# Nanobody mutations at the interface with RlpA

The target was the endolytic peptidoglycan transglycosylase RlpA from Pseudomonadota.

Target sequence: MIVRAITVACVAFWLASAKGDAAGSCQRGVASFYGRWHHGKRTASGAPFDMNASTAASIRLPLGTMVLVTNLANGRSEVVRINDRGPYVRGRIIDLSQGTARRLGFEQAGLATVTVCVIRKAAAER

Starting nanobody, numbered sequentially along the chain: QVQLVESGGGLVQVGGSLRLSCVVSGSDFELSTIGWYRQAPGKRREMVADIRFNDDTDYAGSVKGRFTISRDNAKKTSYLQMNNVKPEDTGVYYCRLTEFDNYWGQGTQVTVSS

A model of the two together, with the target as the first chain:
């Protein structure tokens, strides 16, 4: 009885407490960007869009979520904050600011295959 | 709450050097992209340089080769080293955390004189 209880508890503690919800949750998909035409327009967070900022739109990630975005073609990465909703286009997982697309090296291509990894959940949880 | 304070501005002669500092408090500085921007009289605020969490940098074409951005995570400080300054470098210089829409410093004036 003790041996079985110890084995299950050790595995459950290790898996349940450390990695299920935390940093390292990643999604792979296509990114695009939006820029000058949207500059200054209100985002879902209420703040005006700044095309030079390190920000992104996501359908499902809470506003305020911090993610690491990596361009798989060149390995460039940037931490961005989710401040808007979208894209509402099948196959696209994130729309980045034009500034982020430039820094990640895909502004001219328009699209990139990226990973999006959550590194900090939104601060709305108090 | 996040606060940014720029310093190091002033008068500098054409061809001279100046180092600006930006001290950041109340944030996860180590994760942030730090941006330096400038605004000349009558012009829009423009990007000068930025530095990402992993020390990758980008520069505006007009300053590449003359300016160097750096960061010191222990001091939560970004530096902008301005070398070989030109009259067109005159303006108010601002730092920001580019992940946050409203986190700008108050700015520091740089004036390049002949």
């Amino acid at each position: 009885m003790i041996v079985r209880a110890i084995t299950v508890a050790c595995v459950a503690f290790w898996l349940a407490s450390a990695k299920g919800d935390a940093a390292g949750s990643c999604q792979r998909g296509v990114a695009s960007f939006y820029g000058r035409w949207h500059h200054g327009k209100r985002t879902a967070s209420g703040a005006p869009f700044d095309m030079n900022a390190s920000t992104a739109a996501s359908i499902r990630l809470p506003l305020g979520t911090m993610v690491l975005v990596t361009n798989l073609a060149n390995g460039r990465s940037e931490v961005v904050r989710i401040n808007d909703r979208g894209p509402y286009v099948r196959g696209r997982i994130i729309d980045l600011s034009q500034g982020t697309a430039r820094r990640l090296g895909f502004e001219q291509a328009g699209l990139a295959t990226v990973t999006v990894c959550v590194i900090r959940k939104a601060a709305a949880e108090r | 709450q996040v606060q940014l304070v720029e310093s190091g501005g002033g008068l500098v002669q054409v061809g001279g050097s100046l180092r600006l500092s930006c001290v950041v408090s109340g944030s996860d500085f180590e994760l942030s992209t730090i941006g330096w921007y400038r605004q000349a009289p009558g012009k829009r605020r423009e990007m000068v340089a930025d530095i990402r969490f992993n020390d990758d940098t980008d520069y505006a074409g007009s300053v590449k080769g003359r300016f160097t951005i750096s960061r010191d995570n222990a001091k939560k400080t970004s530096y902008l080293q301005m070398n070989n300054v030109k009259p067109e470098d005159t303006g108010v210089y601002y730092c920001r955390l580019t992940e946050f829409d409203n986190y700008w410093g108050q700015g520091t004036q740089v004036t390049v004189s002949s």

All structures and effects described here were predicted by computation and evaluated at the interface, rather than measured.

## The CDR2 and CDR3 loops

The first candidate carried N54L in CDR2, where the asparagine only grazed target S77. Predicted affinity was far lower than for the starting design. No reliable pose emerged, and so slight an original contact did not explain the loss.

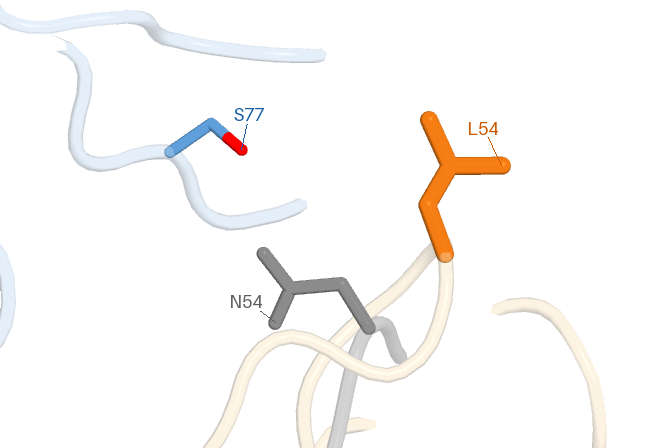
N54L beside target S77, with the old side chain in gray, the new one in orange and target residues in blue. Here and below, any dashes link polar atoms that lie close in one sampled model; the discussion ignores those that don't recur across predictions.

T98I and E99L were made together in CDR3. T98 had packed on target A53 and hydrogen-bonded to S54, while E99 had packed on target S54 and M66 and made a backbone hydrogen bond to R81. Predicted affinity was higher, and this became the best design so far. In a shifted pose, I98 lay against target R103, L99 took over the backbone pairing with S54, and binder F100 settled on M66, V79 and V80, although binder D50 lost its salt bridge to R103. Burying more nonpolar surface may have helped, but neither mutation could be credited alone.

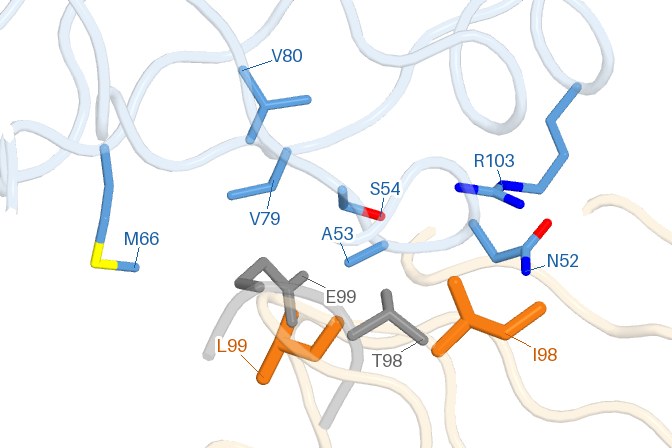
T98I and E99L with target N52, A53, S54, M66, V79, V80 and R103.

N54L was tried again on this new background, where N54 still only brushed target S77. The candidate had lower predicted affinity. The leucine found no stable partner, and the pose moved, taking binder F53 off target L68 and S77 and breaking the L99–S54 pairing. The asparagine may have mattered more for the shape of CDR2 than for direct contact.

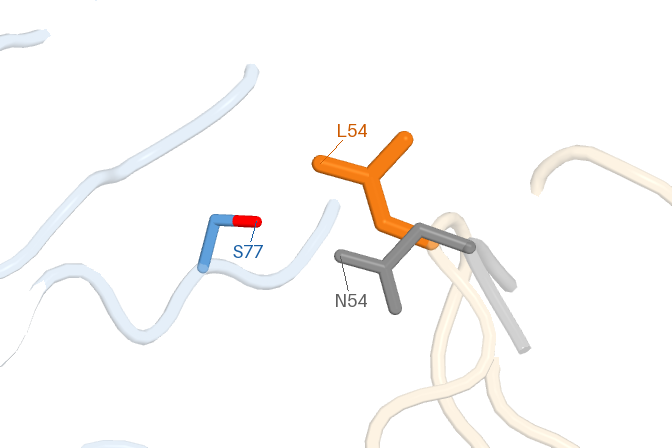
N54L near target S77.

The next candidate combined L31V in CDR1 with I98Q. L31 had lightly touched target M66, V79 and R120, and I98 had rested on R103. Predicted affinity fell far below that of the best design so far. The complex could not be placed with confidence, leaving each mutation's share unclear.

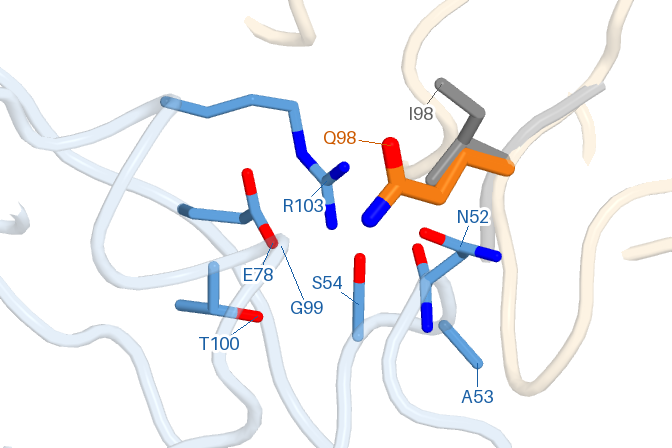
I98Q laid onto the earlier design's pose, with target N52, A53, S54, E78, G99, T100 and R103.

F53N replaced the CDR2 ring that packed on target L68, S77 and E78. The result was a much lower predicted affinity, with no dependable pose. A small polar amide probably could not cover this stretch of target strand as the aromatic ring had.

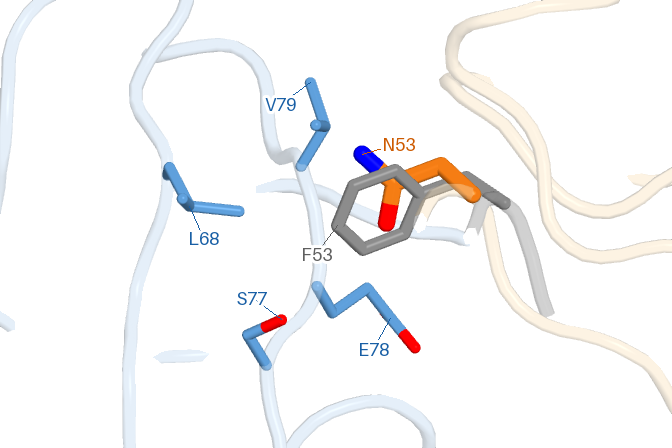
F53N with target L68, S77, E78 and V79.

R52K was paired with I98V. Binder R52 had sat near the like charge of target R76, and I98 against R103. Although both mutations were conservative, predicted affinity was far lower. No convincing pose remained to show whether the altered basic group or the smaller hydrophobe was responsible.

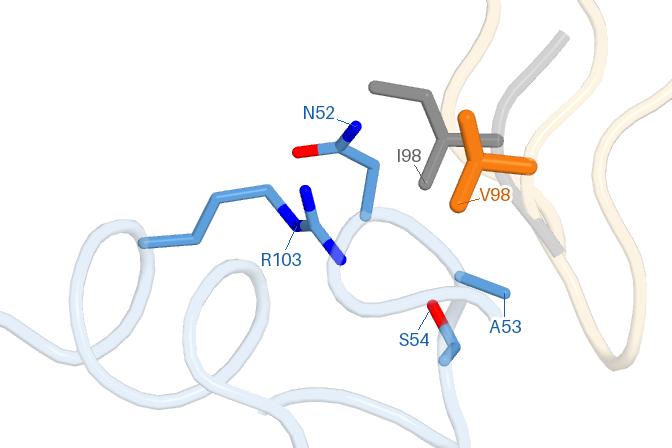
I98V with target N52, A53, S54 and R103.

## Around target M66, L68 and V79

L31V returned alongside D101F. L31 had skimmed target M66, V79 and R120, and D101 had made only marginal contact with A53. This candidate was lower in predicted affinity. V31 packed on target V79 while binder F100 lost it, and the new F101 ring did no more than graze A53, so its bulk apparently added little.

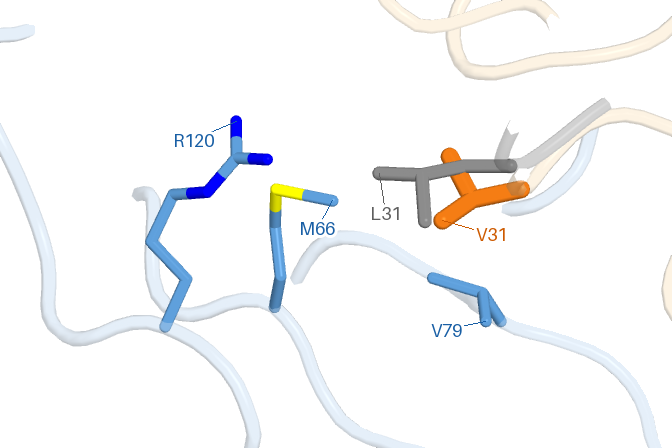
L31V with target M66, V79 and R120.

L31D put an acid at the same lightly touching position. Predicted affinity dropped sharply, and no trustworthy pose was found. Target R120 might have offered a partner, but a carboxylate beside M66 and V79 would probably shed water with little in return.

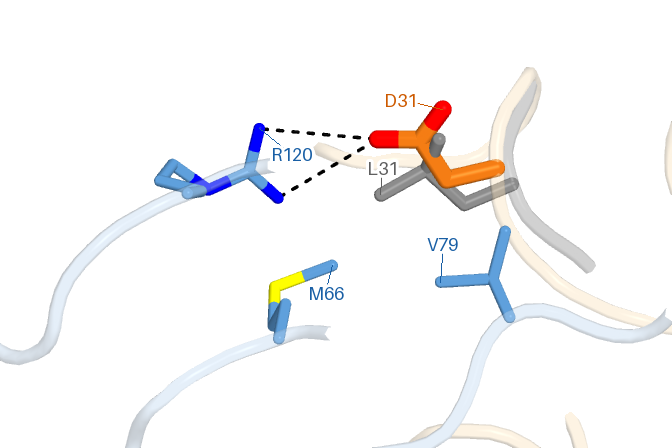
L31D with target M66, V79 and R120.

L99Y enlarged a residue whose backbone was hydrogen-bonded to that of target S54. Predicted affinity was essentially unchanged, and leucine was kept. Tyrosine made the same bond, as expected of a contact that did not use the side chain.

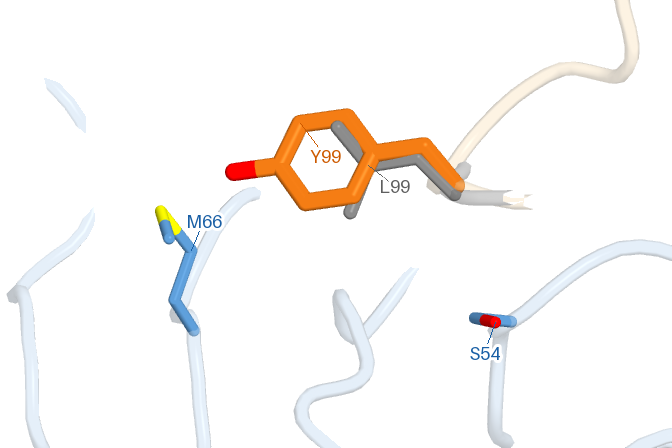
L99Y with target S54 and M66.

F53L and R96N were introduced together. F53 had covered target L68, S77 and E78, whereas R96 in CDR3 had scarcely reached N52. The pair gave a lower predicted affinity. L53 packed on target L68 and V79, and N96 had no lasting contact. The backbone bond to target S54 passed from L99 to F100, and binder N102 lost its hydrogen bond to target D50. Either the smaller side chain at 53 or the rearranged CDR3 could have been the cause.

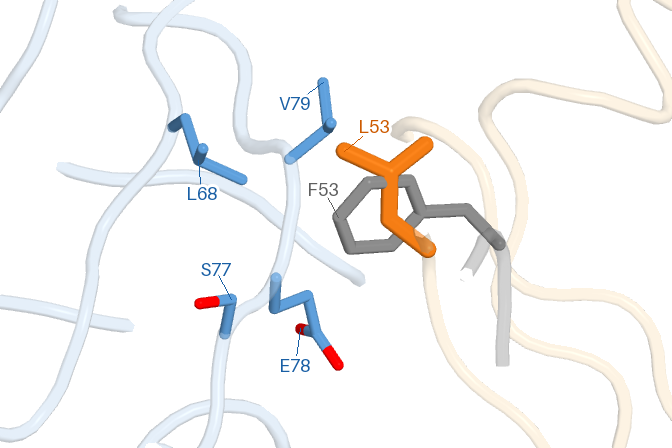
F53L with target L68, S77, E78 and V79.

F53Q with N54F moved the aromatic ring one position along CDR2, changing both the residue packed on target L68, S77 and E78 and its neighbor at the edge of S77. Predicted affinity was lower. F54 packed on target V8 and L68, but Q53 only skimmed L68 and V79, and CDR3 lost its contacts with V79 and V80 and the L99–S54 pairing. The relocated ring seemed not to replace the original.

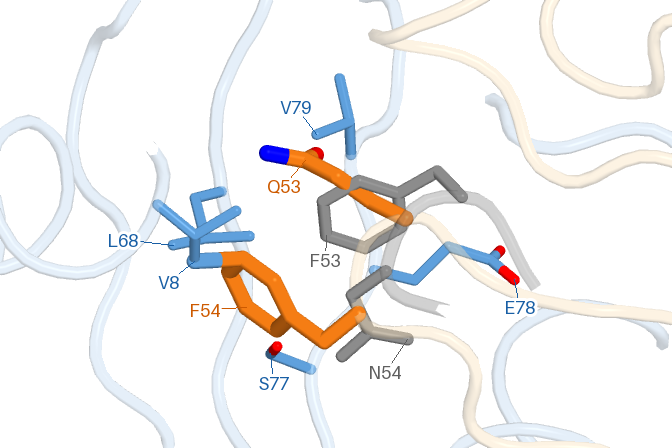
F53Q and N54F with target V8, L68, S77, E78 and V79.

## Near the target's charged side chains

T33K lengthened a CDR1 residue that just reached target E78. Predicted affinity was far lower, and the model gave no credible pose. Lysine could in principle have paired with E78, but it may have been too long for the space or repelled by nearby target R103.

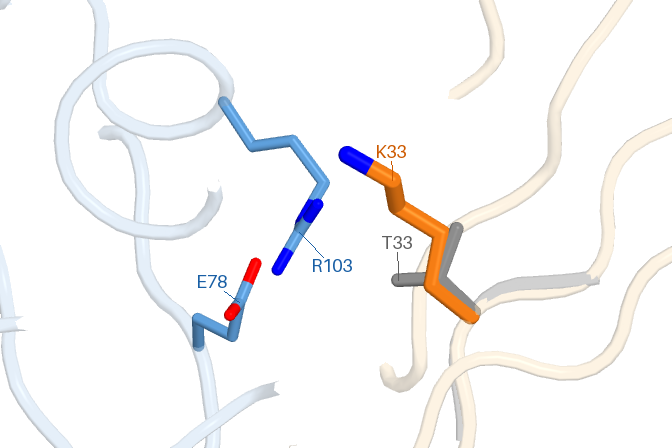
T33K laid onto the earlier design's pose, with target E78 and R103.

D101M removed the CDR3 charge that lay loosely against target A53. It left predicted affinity about level and was not carried forward. Methionine touched A53 just as lightly. Binder F100 came away from target M66, V79 and V80, which suggested that its packing was less important than it had first appeared.

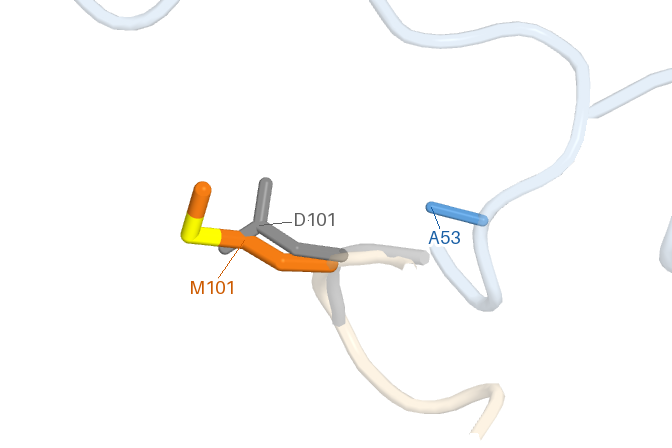
D101M beside target A53.

D58L replaced the CDR2 aspartate that formed a salt bridge with target R76. Lower predicted affinity followed. Leucine made no persistent contact, and new hydrogen bonds from binder R52 to the backbone of target S77 and R103 apparently did not make up for the lost ion pair.

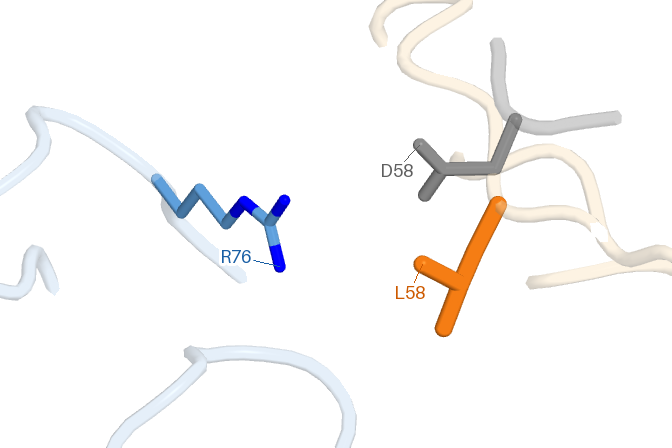
D58L beside target R76.

L31V was then tested alone, shortening the side chain that brushed target M66, V79 and R120. Predicted affinity was lower, even though valine packed on V79. The contacts did not explain this, although leucine's reach or its effect on CDR1 shape may have mattered. Valine could thus account for the loss seen with D101F, but probably not for all of the larger loss with I98Q.

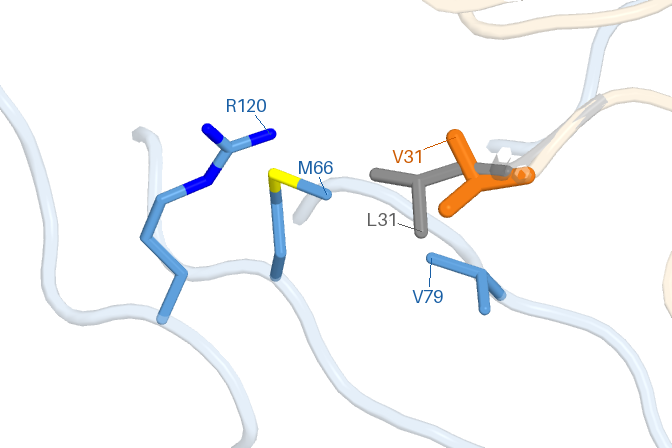
L31V alone, with target M66, V79 and R120.

## CDR3 along target D50 to S54

I98L and D101Q altered the residues lying against target R103 and, loosely, A53. The candidate's predicted affinity was much lower, and its pose was unresolved. Because position 101 had tolerated methionine, the change in branching at 98 was the likelier cause, though it was not isolated.

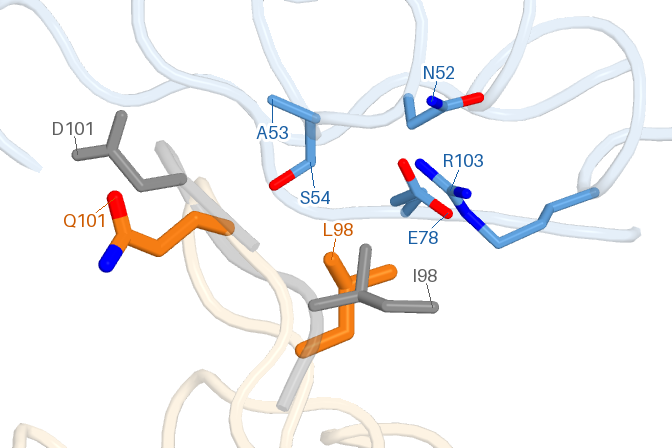
I98L and D101Q with target N52, A53, S54, E78 and R103.

N102S shortened a residue that hydrogen-bonded to target D50 and to the backbone of N52, on which it also packed. Predicted affinity was higher, making this the best design so far. Serine retained only the bond to target D50. Fewer contacts did not explain a gain, but the smaller side chain may have eased the fit of the loop.

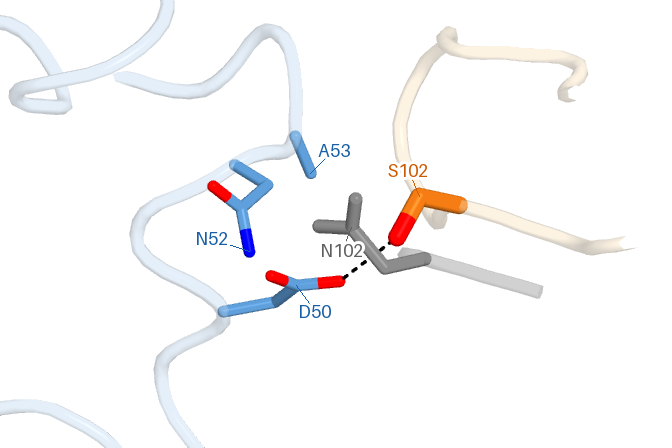
N102S with target D50, N52 and A53.

On that background, I98E placed an acid where isoleucine packed on target A53 and R103. Predicted affinity was far higher, and the mutation was kept. The pose shifted so that E98 packed on target A53 and S54 and took the backbone pairing with S54 from L99. Binder T33 gained a hydrogen bond to target E78, framework Y37 packed on N52, and binder D50 formed a salt bridge with R102, while F100 left V79 and V80. E98 made no salt bridge itself, so its charge may have suited the arginine-rich surroundings more diffusely, while allowing the whole interface to reseat.

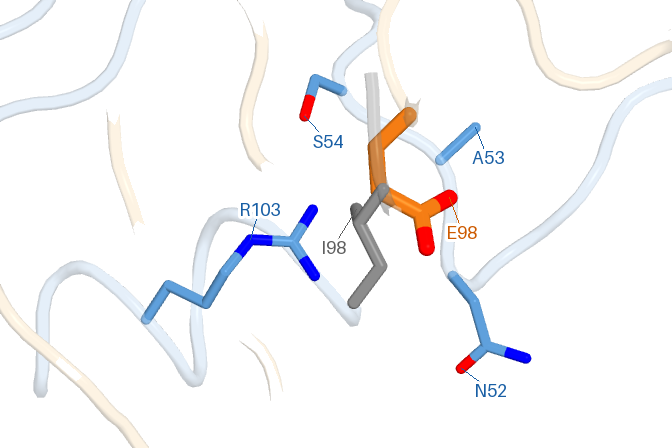
I98E with target N52, A53, S54 and R103.

## What the target wants from a binder

The best design overall differed from the start by T98E, E99L and N102S, and had a far higher predicted affinity and a confidently modelled interface.

Final sequence: QVQLVESGGGLVQVGGSLRLSCVVSGSDFELSTIGWYRQAPGKRREMVADIRFNDDTDYAGSVKGRFTISRDNAKKTSYLQMNNVKPEDTGVYYCRLELFDSYWGQGTQVTVSS

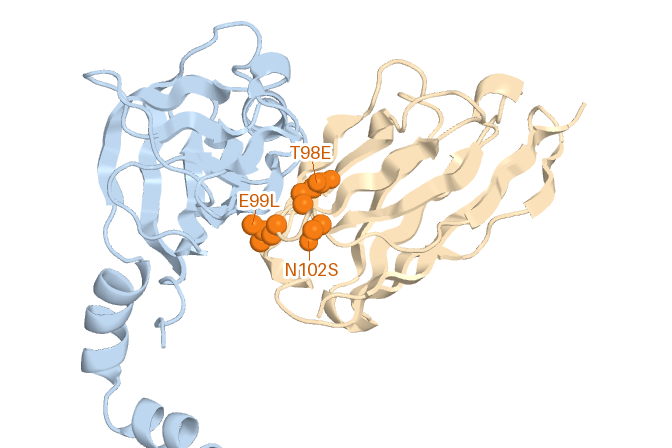
The final complex, with the target in pale blue, the binder in pale orange and side chains that differ from the start as orange spheres.

The predictions favored acids facing the target's arginines. In the final model, binder D28 paired with target R120, binder D50 with R102 and R103, and D101 with R81, while binder R96 paired with target D50. The predictions also favored keeping D58, although its earlier bridge to R76 was absent from this pose.

Along the target's strands, they favored an aromatic F53 over L68, S77 and E78, and a hydrophobic L99, which ended up on M66, V79, V80 and R81. Binder T33 and R52 added hydrogen bonds to target E78 and to the backbone of S77 and R103, respectively. In CDR3, glutamate at 98, paired through its backbone with target S54, and a small serine at 102 were preferred.

The changes to avoid were a shorter or acidic residue at binder position 31, lysine at 33, a small polar residue at 53, and leucine at 54 or 58. Glutamine, valine and leucine at 98 were disfavored only in combination with other mutations. Extra bulk at 99 or 101 brought no predicted gain in the earlier pose.